Designing a minibinder against a Burkholderiales tetratricopeptide repeat protein

A tryptophan on one of the target's helices was the landmark of this site, with a leucine about a turn away and acidic side chains on the flanks. The target was a tetratricopeptide repeat-containing protein from Burkholderiales, possibly a single domain of it, and the binder had 63 residues. All structures and effects on binding described here were computed from a model's assessment of the interface, and none was measured.

Target sequence: MNLITGIESTDLFGGNVPAAVLQLIDTARGGDDEDVAAALWTAVLTYPRCLPPYYLLYKFHANRGELGEAQEVATKALAVAARQASIDSNWCAVQPGDADFTIPGPSRFWLFTLKALAFISVRRGNRAVALKLIAKLRKLDPTDCVGFDVVEALLTQSGSR

Starting binder: MEKLKEIMKNFDFEELKKALIEAAKEGTVAEVILFIYKNPSKGNKKELRKLLRWYFQIKDEFQ

Predicted structure:
């Protein structure tokens, strides 16, 4: 885990991170993967409106190839972030201008998580969903600040035939 | 808490599920989860993760 990312995460959702959440994350940092997973799941369930543990958790599962867990966590993270950013809970309905996706906070985290869902969808073989997610990302993030071009390339290569 | 400590000795998955549902109704789920988290030092971390994922999946059904 990158501790500098933790500082930026405080800015990402526009609020403070409870001290108990920071303590859970710090305590788990010295442990093995099972310690990290247990702490992050605990944080998400005990502080369900706190965004950084969602990010850390879905990234943790995705990196381990645990795509079902990664998708479950990222899907909930998207819903929580959408509520905090005051944008539609249905990502299909979100339009440019519904939020400022370039400013750190829940809307930028939401956009980043949308890209993470696209990546997870490609890895799970859900090509139709991945295509729709990439198209939405292109509309909302025209400068590709979240890096969806890598996901698009993977999908295009596998599906160009 | 004495009941929860007993359930934790055997890590009775079904009784822990019942405890979490009851805690959610009483508004004490965070306290119960933290108690369970602090006690899995006996090597039940993988089972704890399964329990927490299960609760994560079903809590939206009680909205």
């Amino acid at each position: 885990m990158n501790l500098i990312t933790g500082i930026e995460s405080t800015d990402l959702f526009g609020g403070n991170v409870p001290a108990a959440v920071l303590q859970l994350i710090d305590t788990a940092r010295g442990g093995d993967d099972e310690d990290v997973a247990a702490a992050l799941w605990t944080a998400v369930l005990t502080y369900p409106r706190c965004l950084p543990p969602y990010y850390l958790l879905y990234k943790f599962h995705a990196n381990r190839g645990e795509l079902g867990e990664a998708q479950e966590v990222a899907t909930k993270a998207l819903a929580v972030a959408a509520r905090q950013a005051s944008i539609d809970s249905n990502w299909c309905a979100v339009q440019p201008g519904d939020a400022d996706f370039t400013i750190p906070g829940p809307s930028r985290f939401w956009l980043f998580t949308l890209k993470a869902l696209a990546f997870i969808s490609v890895r799970r073989g859900n090509r139709a969903v991945a295509l729709k997610l990439i198209a939405k990302l292109r509309k909302l993030d025209p400068t590709d600040c979240v890096g969806f071009d890598v996901v698009e390339a993977l999908l295009t290569q596998s599906g160009s035939r | 808490m004495e009941k929860l400590k007993e359930i934790m000795k055997n890590f009775d998955f079904e009784e822990l599920k019942k405890a979490l549902i009851e805690a959610a109704k009483e508004g004490t789920v965070a306290e119960v989860i933290l108690f369970i988290y602090k006690n899995p030092s006996k090597g039940n971390k993988k089972e704890l993760r399964k329990l927490l994922r299960w609760y994560f999946q079903i809590k939206d059904e009680f909205q």

At the start, the binder's third helix laid A30, I33, L34 and Y37 against a surface that included target T42 and T46. Its fourth helix put L52 and F56 on target W41 and L45, with Y55 also on that leucine. Around them, binder K45, R49, R53 and D60 formed salt bridges. Each candidate was built on the best design so far and compared with it.

1. E26S/I33V/F56M/Q57R came out behind in the prediction, and the starting design stayed. Binder M56 lacked the phenylalanine's contacts with target V44 and Y54, while V33 and K59 both lost target L45. R57 traded a hydrogen bond to target E72 for a salt bridge, and position 26 had no steady contact either way. Thinner hydrophobic packing may have been the cost, but no single change could be blamed.

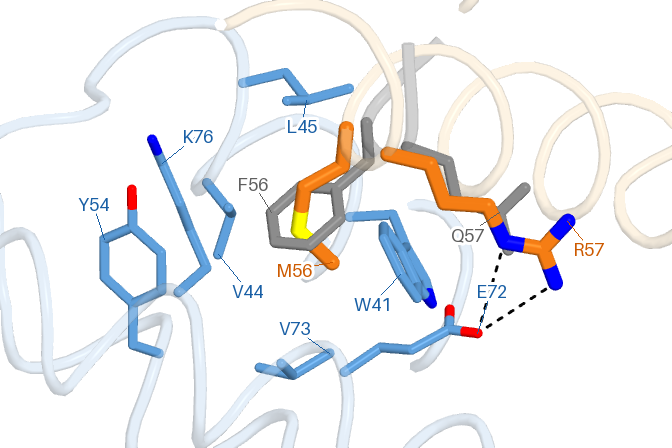
F56M and Q57R are shown with target residues including W41, L45 and E72, with old side chains in gray, new ones in orange and the target's residues in blue. Only one of the repeated predictions is pictured each time, with dashes for its possible hydrogen bonds; the text counts only contacts that most of the models share.

2. S41T left the prediction about level and was not kept. Neither serine nor threonine at this binder loop position held a steady contact with the target. Binder F56 lost its contact with target Y54, at no evident cost.

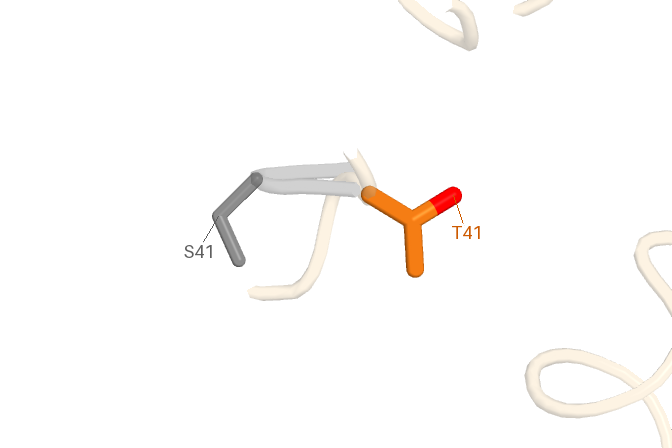
S41T is shown with no target residue close enough to draw.

3. With M8L, the prediction was again essentially unchanged, so methionine stayed. The position lay in the binder's first helix, away from the target. Elsewhere, binder K46 picked up target E34 and F56 let go of target Y54, without shifting the balance.

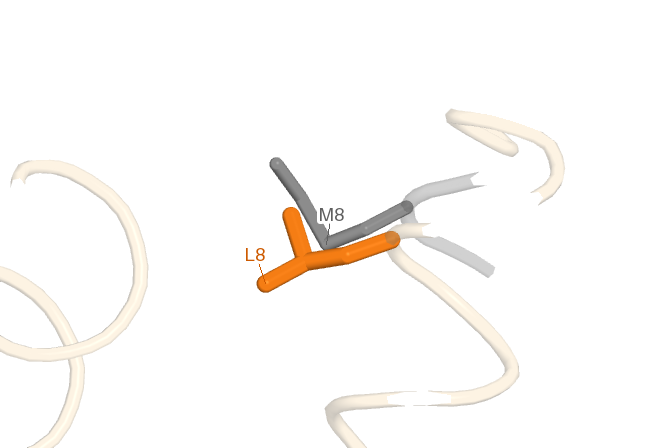
M8L appears alone, with no target residue in range.

4. Y55F came out ahead in the prediction and was carried forward. Both rings packed on target L45, so the contacts did not explain the gain. Removing the hydroxyl plausibly suited a nonpolar neighbor that offered it no hydrogen bond.

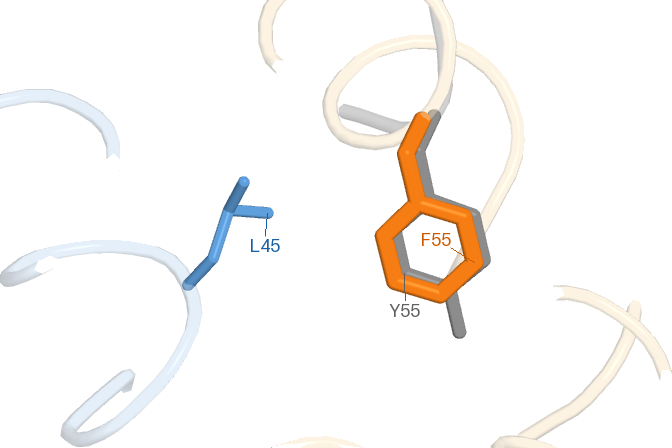
Y55F is shown beside target L45.

5. I58V also moved ahead in the prediction and joined the best design so far. This residue of the binder's fourth helix had no steady target contact before or after. A shorter side chain might have altered how the helix settled, but the contacts gave no explanation.

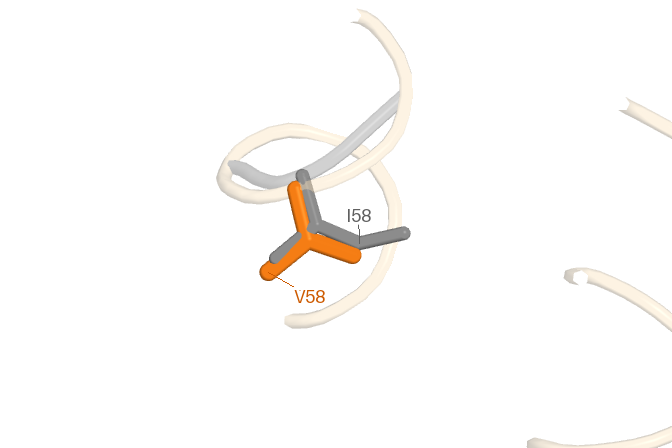
I58V is shown without any target residue near enough to draw.

6. F55V fell far behind in the prediction, and phenylalanine was retained. Valine still reached target L45, but binder I33 lost target T42. A new hydrogen bond from binder Y37 to target T27 and packing of F56 on target E72 did not compensate. Valine presumably covered the leucine less fully than either aromatic ring had, and its branched side chain is also less suited to a helix.

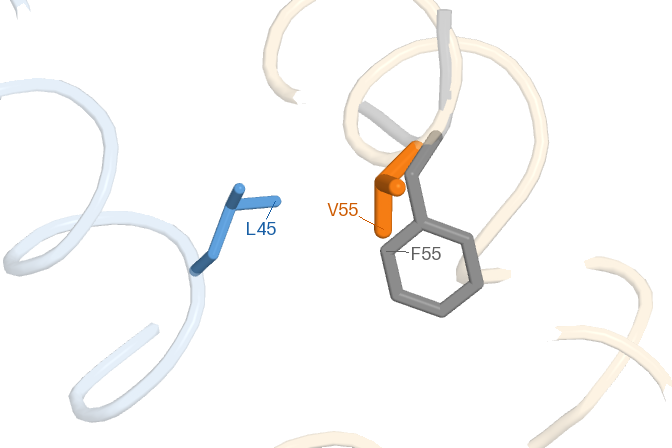
F55V is shown next to target L45.

7. A30K put the design ahead in the prediction and was kept. Alanine, in the binder's third helix, had touched only target T46. Lysine preserved that contact and extended to target Y47 in the adjoining loop, packing on it and forming a hydrogen bond. A long nonpolar stem with a polar tip probably explained the fit.

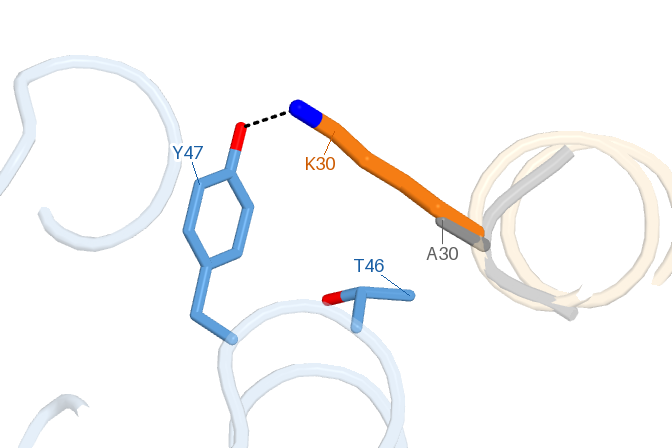
A30K is shown with target T46 and Y47.

8. I33F/L48N/L52A/D60E came out far behind in the prediction and was dropped. The binder could no longer be placed with confidence, so no new contacts could be read. Previously, I33 had packed on target T42, L45 and T46, L48 had grazed target A38, L52 had covered target W41 and L45, and D60 had paired with target K76. Crowding at 33 or lost hydrophobic surface at 48 and 52 could each have contributed.

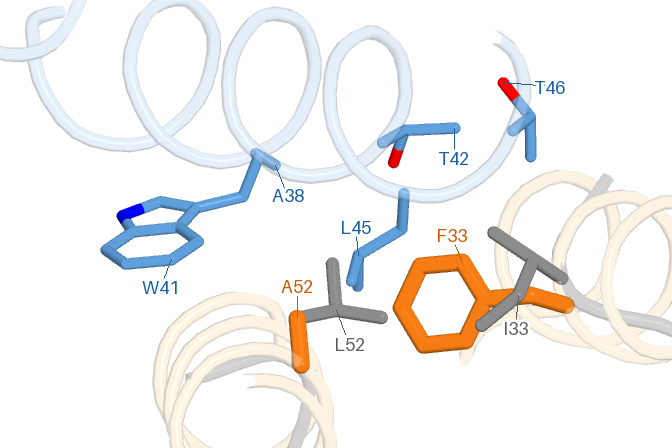
I33F and L52A are shown with target A38, W41, T42, L45 and T46.

9. I33Y, made alone, also landed far behind in the prediction and was discarded. Isoleucine had nestled against target T42, L45 and T46, whereas the tyrosine design had no reliable placement. The likely reason was too little room for a large ring between the binder and target helices.

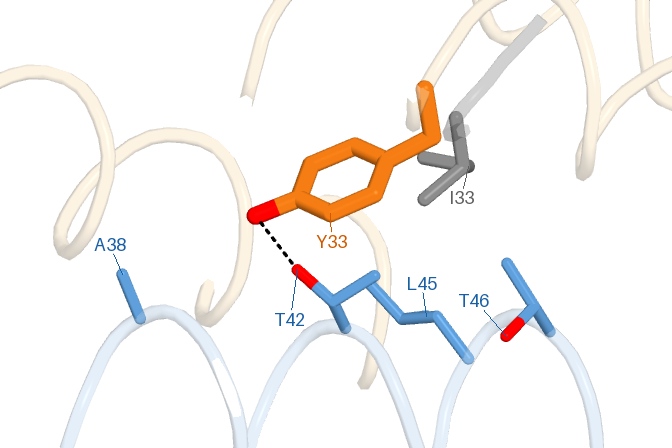
I33Y is shown against target A38, T42, L45 and T46.

10. I33V came out ahead in the prediction and entered the best design so far. Binder V33 held the same contacts with target T42, L45 and T46, while R49 lost a hydrogen bond to target H61. The contacts alone did not account for the gain, though a smaller side chain may have fitted this close approach more comfortably. The same change had been in the first candidate, with different companions and in an earlier background.

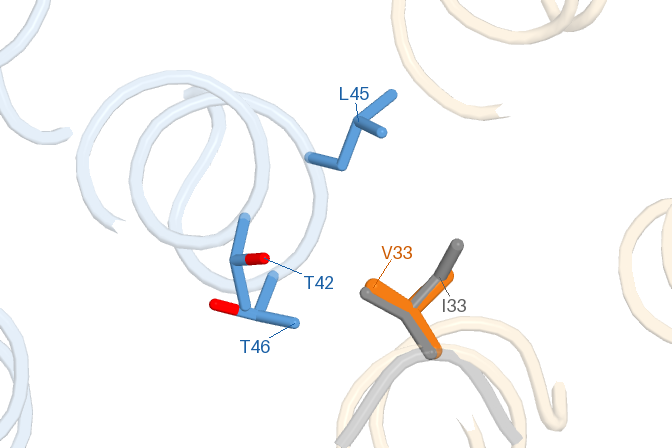
I33V is shown with target T42, L45 and T46.

11. K5R/P40T/K45L/F62Y pulled ahead in the prediction, and all four changes were kept. Binder K45 had by then formed salt bridges with target D32 and D35. Its replacement gave those up but still packed on target E34 and D35, and binder K42, in a loop, took over both bridges. Positions 5, 40 and 62 had no steady target contact. The handover may have helped, as might replacing the loop proline, but their effects could not be separated.

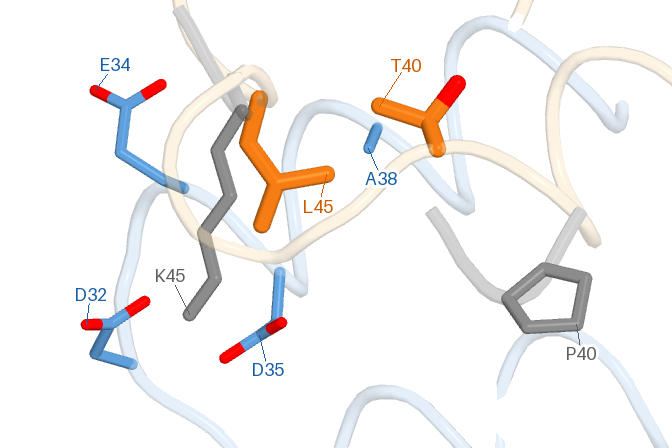
K45L and P40T are shown with target D32, E34, D35 and A38.

12. For L34N/L52V/F55L/Q57V, the prediction dropped far behind, and none of the changes was retained. No trustworthy binding arrangement emerged. Binder L34 had packed on target T46, L52 on target W41 and L45, and F55 on that same leucine, while Q57 had hydrogen-bonded to target E72. The set shrank hydrophobic side chains and removed a polar partner all at once, leaving the cause unresolved.

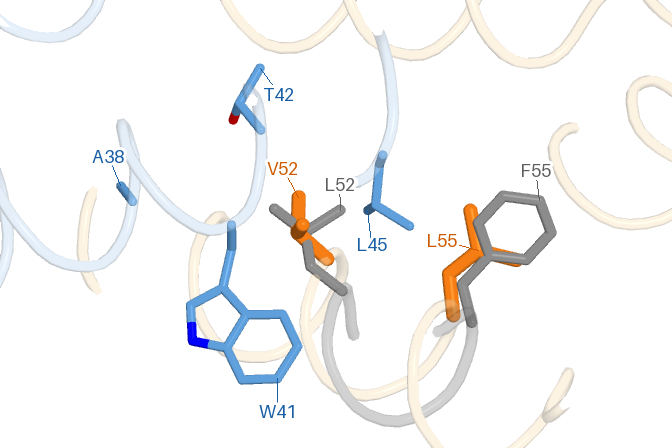
L52V and F55L are shown with target A38, W41, T42 and L45.

13. L48T trailed far behind in the prediction, so leucine stayed. It had only brushed target A38, and threonine made no steady contact. Binder R49 also lost its salt bridge to target E66 and moved away from the like-charged target R64. So large a penalty for so marginal a contact suggested that L48 helped support or position the binder's fourth helix.

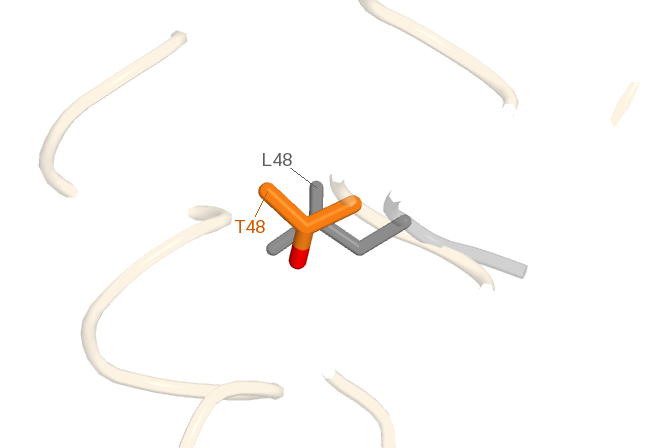
L48T is shown with the old binder laid onto the new pose and no target residue close enough to draw.

14. K42Y finished about even in the prediction and was not adopted. Binder K42 had formed salt bridges with target D32 and D35, while tyrosine packed on both and hydrogen-bonded to D32. Binder R49 also gained packing on target W41. The new contacts apparently made up for the lost charge pairing.

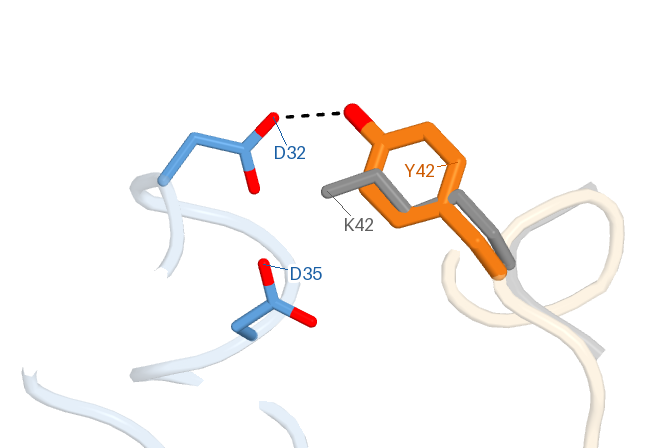
K42Y is shown beside target D32 and D35.

15. V33H came out far behind in the prediction, and valine remained. Histidine touched target L45 and T46 but lost T42, and binder F55 came away from target L45. As with tyrosine, a bulky, partly polar ring seemed ill suited to this snug spot, and it may have displaced neighboring packing.

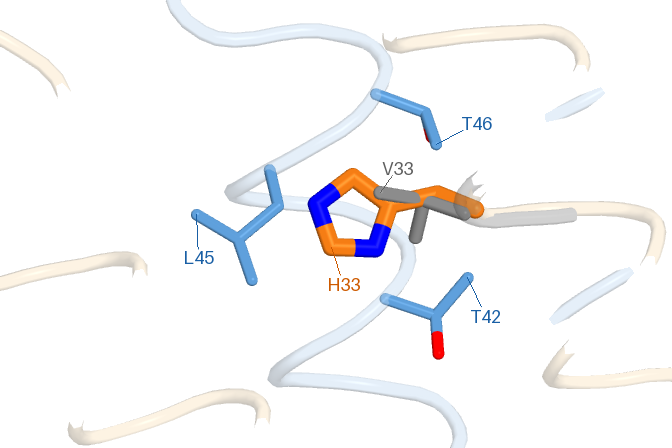
V33H is shown against target T42, L45 and T46.

16. Q57K made no appreciable difference in the prediction, so glutamine was kept. Both binder side chains packed on target E72, with lysine replacing the hydrogen bond by a salt bridge. Either kind of pairing appeared to serve this glutamate about equally well.

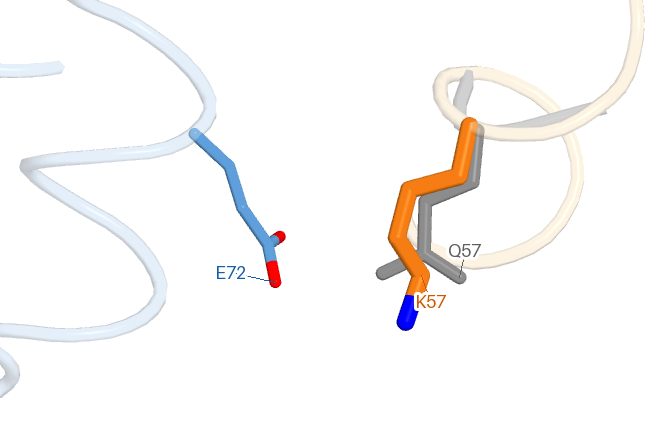
Q57K is shown next to target E72.

The best design overall was candidate 11, carrying K5R/A30K/I33V/P40T/K45L/Y55F/I58V/F62Y. It came out far ahead of the start in the prediction, with a confidently modelled interface.

Final binder: MEKLREIMKNFDFEELKKALIEAAKEGTVKEVVLFIYKNTSKGNLKELRKLLRWFFQVKDEYQ

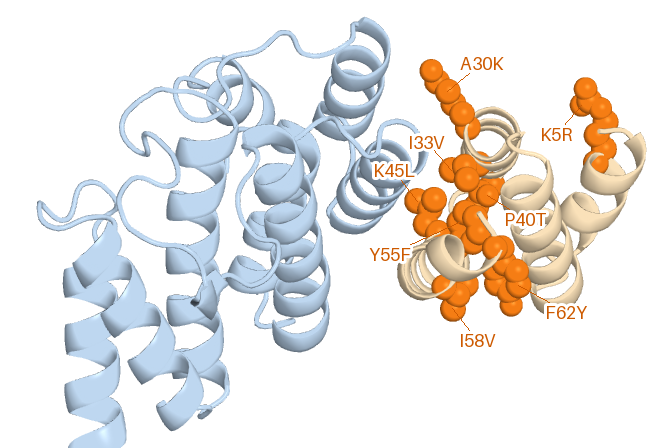
The final complex is shown with the target in pale blue, the binder in pale orange and side chains that differ from the start as orange spheres.

The predictions favored close hydrophobic packing around target W41, T42, L45 and T46. Binder position 33 did best with a compact aliphatic side chain, valine ahead of isoleucine, and position 55 with phenylalanine. L34, Y37, L52 and F56 completed that surface, although none was changed on its own. Leucine was favored at binder position 48 despite its minimal contact, and valine at 58 for reasons the contacts left open.

At the edges, the predictions favored lysine at binder position 30, reaching target Y47. The modelled interface also paired binder R49 with target E34, E66 and E69, R53 with target E69 and E72, and D60 with target K76. There was latitude at binder position 42, where lysine or tyrosine suited target D32 and D35, and at 57, where glutamine or lysine suited target E72. The predictions argued against rings at 33, valine at 55, threonine at 48, and sets of changes that stripped hydrophobic bulk from the center of the interface.